Designing a minibinder against a Poribacteria Smr domain-containing protein

Target sequence: MKVLDLHGVRHKEVSGLVENLIHSSKEPIFKIIVGNSNRMLELVSEVLVKHSFKYDYENWSNMGAIVAYKDIE

Starting minibinder: NMSEAEMLAYKNKKLLELLEEFLADAEAAAAAEEEEAGGPRLPRWMLNVSRQILRRVEKRRVPEFEERGRRLRALVERAEAAQ

Predicted structure:
Amino acid sequence: MKVLDLHGVRHKEVSGLVENLIHSSKEPIFKIIVGNSNRMLELVSEVLVKHSFKYDYENWSNMGAIVAYKDIE
Amino acid sequence: NMSEAEMLAYKNKKLLELLEEFLADAEAAAAAEEEEAGGPRLPRWMLNVSRQILRRVEKRRVPEFEERGRRLRALVERAEAAQ
């Protein structure tokens, strides 16, 4: 599963990095580390929704990472 | 230009690859949670992805899917009962 770490990334660069991940990934599932920033999550989720990805937190104890996935086939 | 039969074979190959990789991850996550919390809980994203995979796997009835499909179905049912 590919991982994109946005820690330390400026907010204006986020959309481009997420777009690159989506276009370069051949797998339907990838992880994005957003940290504890609600603003970062908003920016990432806007791109994900634009490309028809769903997302959710990786698990119950790590709110700094989401897993993005879309309908299989 | 790929035939309909060749396209189906390709799709089945990709689905098997996804099933194998995902099942391993889901079984590991459930085992870790069972040890820590006493039940085979799965994160919501894993349940959602599992249902999508199972829908495709069970519809196609490809022999290569049978064992792994049964394992994933059983895992999901155990995880849903624990939720």

Every structure and binding effect described here was predicted by computer, not measured.

Round 1. Relative to the parent sequence, the variant with E to Y at position 21 was predicted to bind about the same. In helix 1, E21 had sat near the target's like-charged E27. The tyrosine hydrogen-bonded to E27 and the M1 backbone, and lay against P28 and I29. However, the binder shifted and its R41 and P43 lost touch with target W60, perhaps cancelling the gains. The parent stayed.

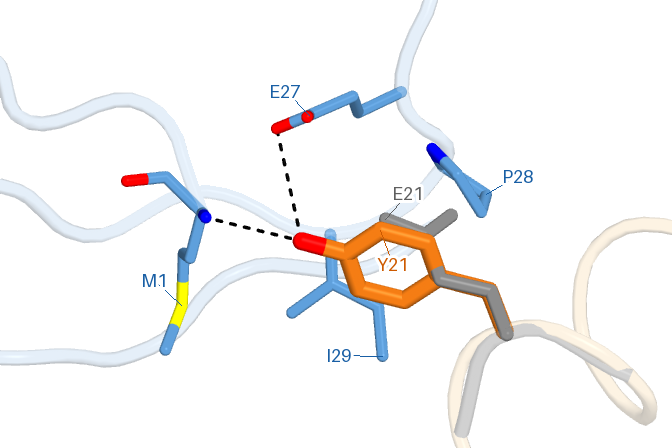
E to Y at position 21 near target M1, E27, P28 and I29, with the old binder laid onto the new pose (old side chain gray, new orange, target blue). Throughout, dashed lines are the polar contacts of just the one model drawn; only those that persist from model to model count as bonds in the text.

Round 2. Upon replacement of Q with A at position 52, the complex was predicted to form less readily. From helix 2, Q52 had hydrogen-bonded to target D71 and the I72 backbone. Alanine is too short for either and has no polar tip, which may be why no reliable pose emerged. Q52 was retained.

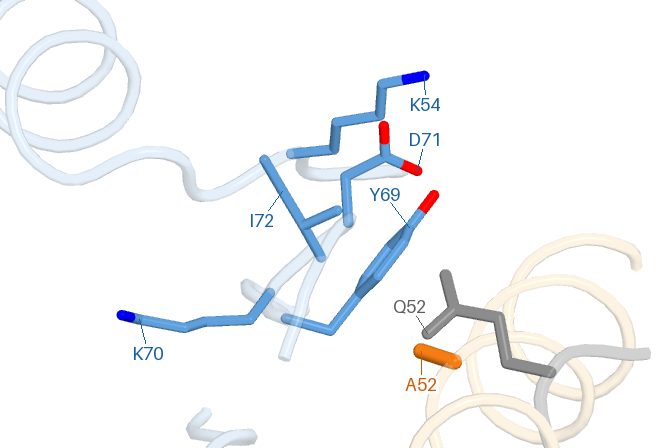
Q to A at position 52, with target K54 and Y69 through I72.

Round 3. The variant with K to R at position 14 was built from the parent and was predicted to bind neither more strongly nor more weakly. This helix 1 lysine had no consistent partner, and arginine merely grazed target K26. Keeping the charge at the rim of the interface apparently mattered little, and the parent stood.

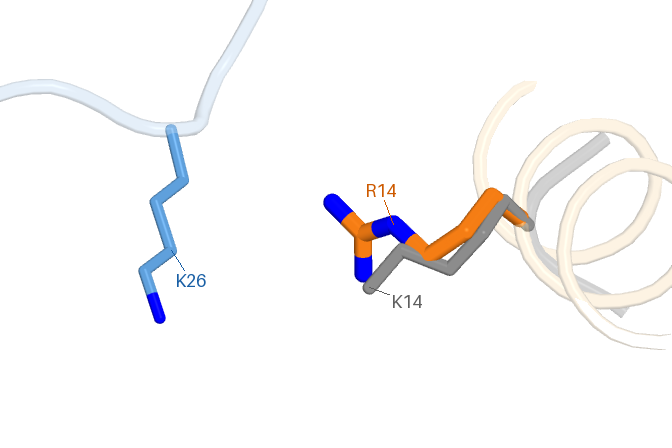
K to R at position 14, with target K26.

Round 4. For this binder, W to F at position 45 hindered predicted binding. W45, in helix 2, had rested against target E58, V67 and Y69 and hydrogen-bonded to the E58 backbone. The variant could not be placed with confidence, suggesting that the site needed the larger ring, the indole NH or both. Tryptophan stayed.

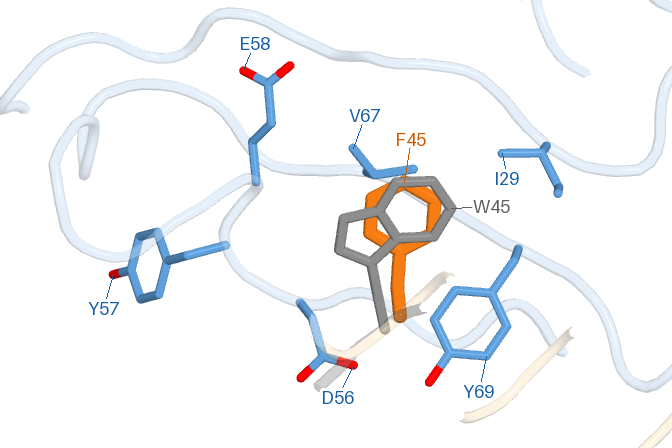
W to F at position 45, with target I29, D56, Y57, E58, V67 and Y69.

Round 5. Here P to L at position 43, R to S at 44 and Q to R at 52 were examined, and modelled binding was diminished. The binder's loop residue P43 had lain along target E58, N59 and W60, R44 had formed a salt bridge with target D56, and Q52 had held D71 and I72. Serine cannot make that bridge, but with three replacements and an uncertain pose, the cause stayed open. None was kept.

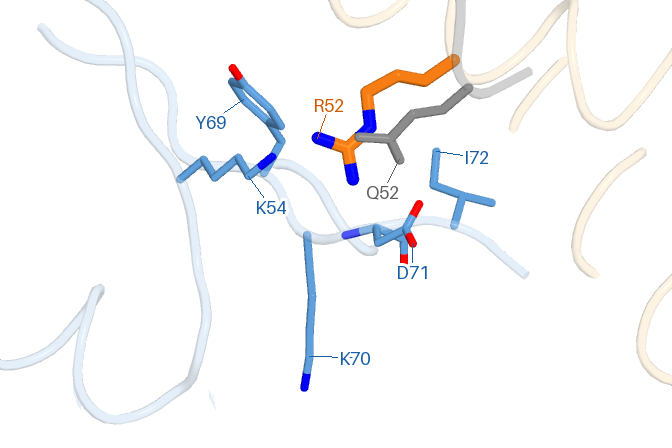
Q to R at position 52, with target K54 and Y69 through I72.

Round 6. Compared with the parent, the variant with E to M at position 21, R to F at 41 and N to M at 48 was predicted to bind worse. Methionine removed the charge near target E27, but the other replacements altered a loop contact with target W60 and took away the helix 2 amide that hydrogen-bonded to target Y69. That bond may have been missed, though no dependable structure showed it. The set was dropped.

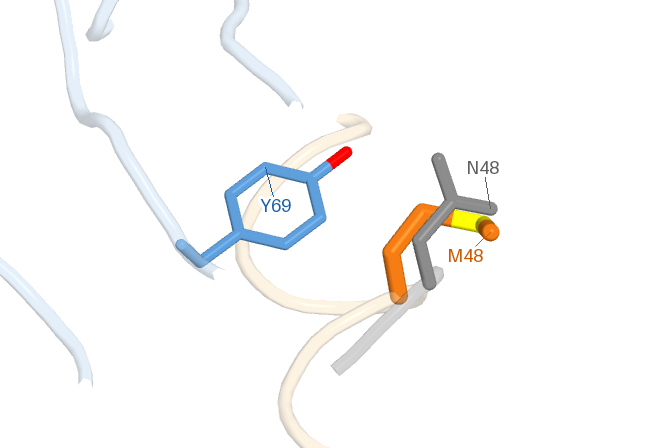
N to M at position 48, with target Y69.

Round 7. With L to R at position 18, E to R at 33 and R to P at 56, the computed complex formed less readily. In helix 1, L18 had nestled against target P28 and I72, and E33 against W60. A charge on that first, nonpolar patch could be costly, as could a proline within helix 2. The binding mode became unclear, and the parent was kept.

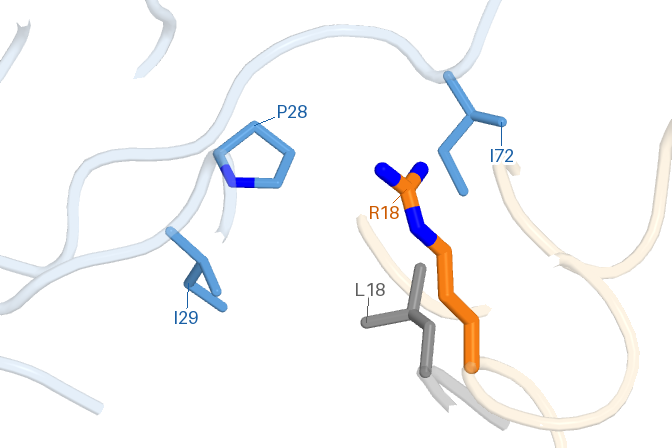
L to R at position 18, with target P28, I29 and I72.

Round 8. A variant carrying R to Q at position 56 and E to D at 58, both in helix 2, was the stronger predicted binder. R56 had only brushed target I72 and E73, whereas Q56 hydrogen-bonded to the I72 backbone. Binder position 58 had no lasting contact either way, and binder E21 no longer sat close to target E27. The new hydrogen bond was a plausible cause, although it was not isolated. This became the parent sequence.

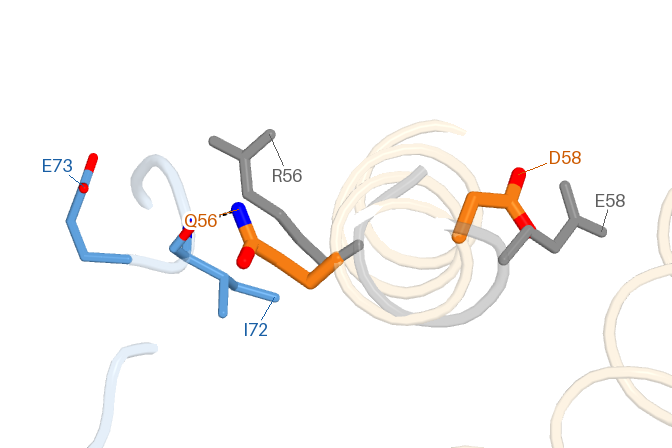
R to Q at position 56 and E to D at 58, with target I72 and E73.

Round 9. For the new parent, R to I at position 41, P to H at 43 and R to H at 60 greatly hindered predicted binding. Binder R41 and P43 had both leaned on target W60, while R60, in helix 2, had hydrogen-bonded to the target's E73 backbone. Disturbing both ends of the interface may explain why the pose could not be trusted. All were discarded.

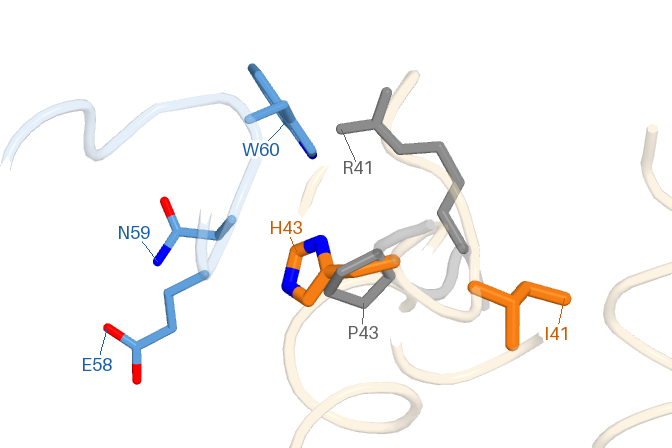
P to H at position 43 and R to I at 41, with target E58, N59 and W60.

Round 10. Next came L to N at position 42, P to E at 43 and R to L at 60, and modelled binding was sharply diminished. The two loop residues had bordered target W60, L42 only lightly. Glutamate there might be repelled by target D56 and E58, and leucine could not reproduce the arginine's bond to target E73. No convincing pose settled the question, and the parent stayed.

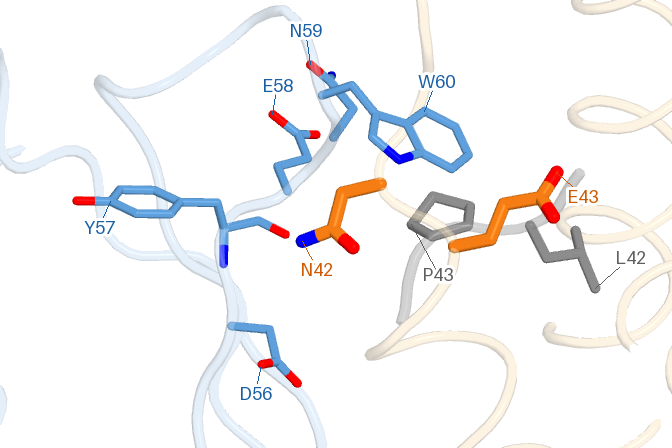
L to N at position 42 and P to E at 43, laid onto the earlier pose, with target D56 through W60.

Round 11. Relative to the parent, the variant with K to R at position 14, E to R at 36 and G to K at 39 was predicted to bind better. R14 skimmed target K26 and E27, while positions 36 (helix 1) and 39 (loop) had no stable partners before or after. The contacts did not explain the gain, though added positive charge might suit this acidic target surface. All three were carried forward.

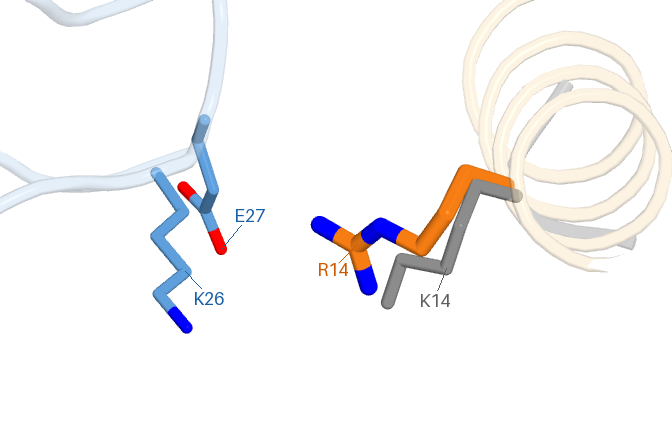
K to R at position 14, with target K26 and E27.

Round 12. Upon replacement of R with E at position 60, the complex was predicted to form far less readily. The hydrogen bond to the target's E73 backbone disappeared, as did the one from binder Q56 to target I72. Glutamate cannot donate that bond and was probably unwelcome beside the target's acidic tail. R60 was retained.

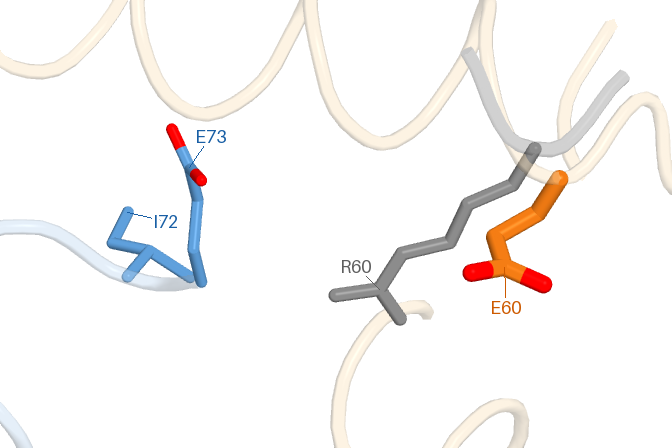
R to E at position 60, with target I72 and E73.

Round 13. The variant with Q to K at position 52 was expected to be a stronger binder than its parent. Lysine exchanged the glutamine's hydrogen bonds for a salt bridge with target D71 and stretched along Y69, K70, D71 and I72. The charge pairing and broader contact apparently outweighed the like charge of nearby target K54. It became the parent.

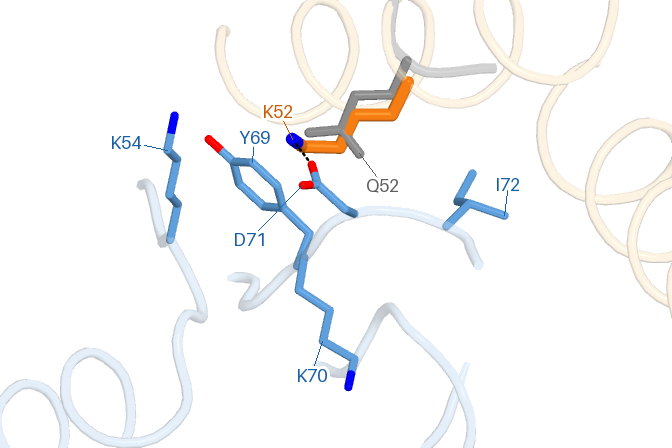
Q to K at position 52, with target K54 and Y69 through I72.

Round 14. For this binder, L to R at position 8 with R to P at 51 severely hindered computed binding. Neither position held a regular target contact before or after. Binder V49 lost target I29, although E21 and Q56 gained contacts with target M1 and E73. Proline may have distorted helix 2, which carried most of the interface, but the helix 1 replacement could also have contributed. Both were rejected.

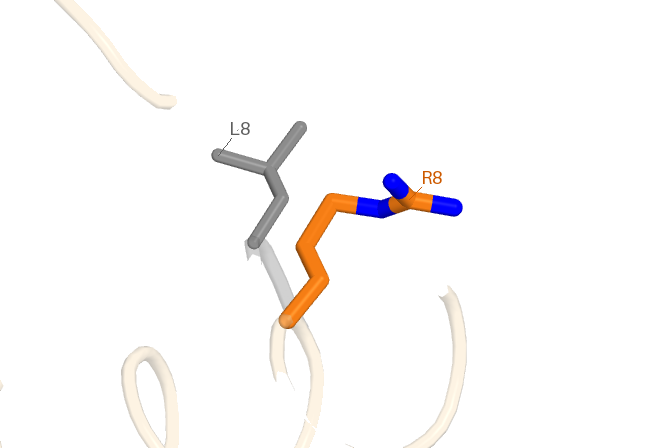
L to R at position 8, with no target residue close enough to draw.

Round 15. Here R to K at position 41, P to N at 43 and Q to Y at 56 were examined, and predicted binding fell steeply. R41 had lain against target W60, P43 had lightly touched E58 and W60, and Q56 had bonded to the I72 backbone. A looser loop or a bulky ring at 56 could be responsible, but the structure was too uncertain to tell. The parent stood.

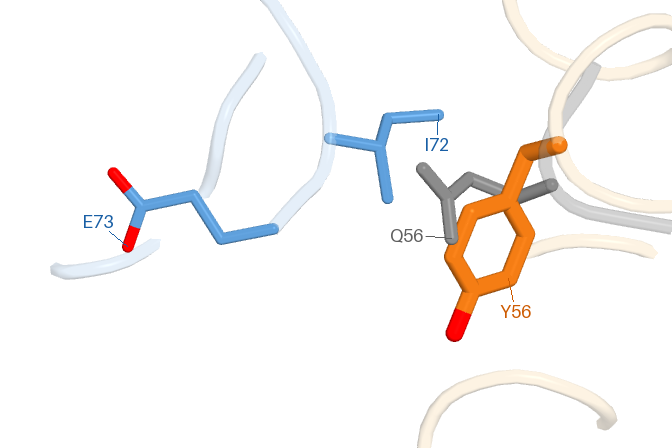
Q to Y at position 56, laid onto the earlier pose, with target I72 and E73.

Round 16. Compared with the parent, the variant with P to F at position 43, K to Q at 52 and Q to K at 83 was expected to bind far worse. F43 settled against target N59 and W60, while the binder's last residue lost its faint contact with W60. Q52 recovered its old hydrogen bonds but gave up the salt bridge to target D71. Given round 13, that reversal likely contributed, though it might not explain the whole drop. None was kept.

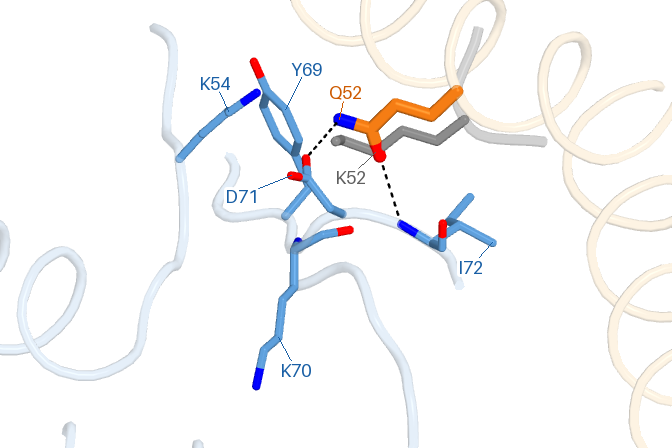
K to Q at position 52, with target K54 and Y69 through I72.

The best design came from round 13, with a confidently modelled interface and far better predicted binding than the start. Its new residues were R14, R36, K39, K52, Q56 and D58.

Final sequence: NMSEAEMLAYKNKRLLELLEEFLADAEAAAAAEEERAGKPRLPRWMLNVSRKILRQVDKRRVPEFEERGRRLRALVERAEAAQ

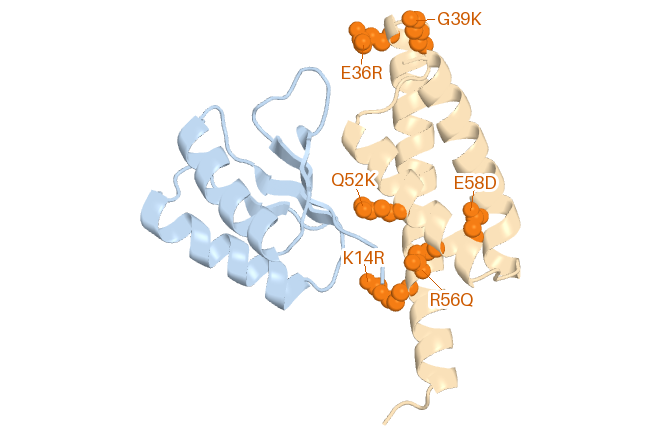
The final complex, target pale blue and binder pale orange, with side chains that differ from the start as orange spheres.

The predictions favored an interface carried by the binder's helix 2. Single replacements supported tryptophan at 45 against target E58, V67 and Y69, lysine at 52 pairing with target D71, and arginine at 60 reaching the target's E73 backbone. With less direct evidence, they favored a positive side chain at 44 for target D56, amides at 48 and 56 for target Y69 and the I72 backbone, and nonpolar residues at 18, 49 and 53 over target I29, Y69 and I72. Binder R41 covered target W60.

The predictions disfavored a smaller ring at 45, alanine at 52 and a negative charge at 60. Prolines in helix 2 and replacements of binder R41 or P43 also looked best avoided, although these were only tried alongside other changes.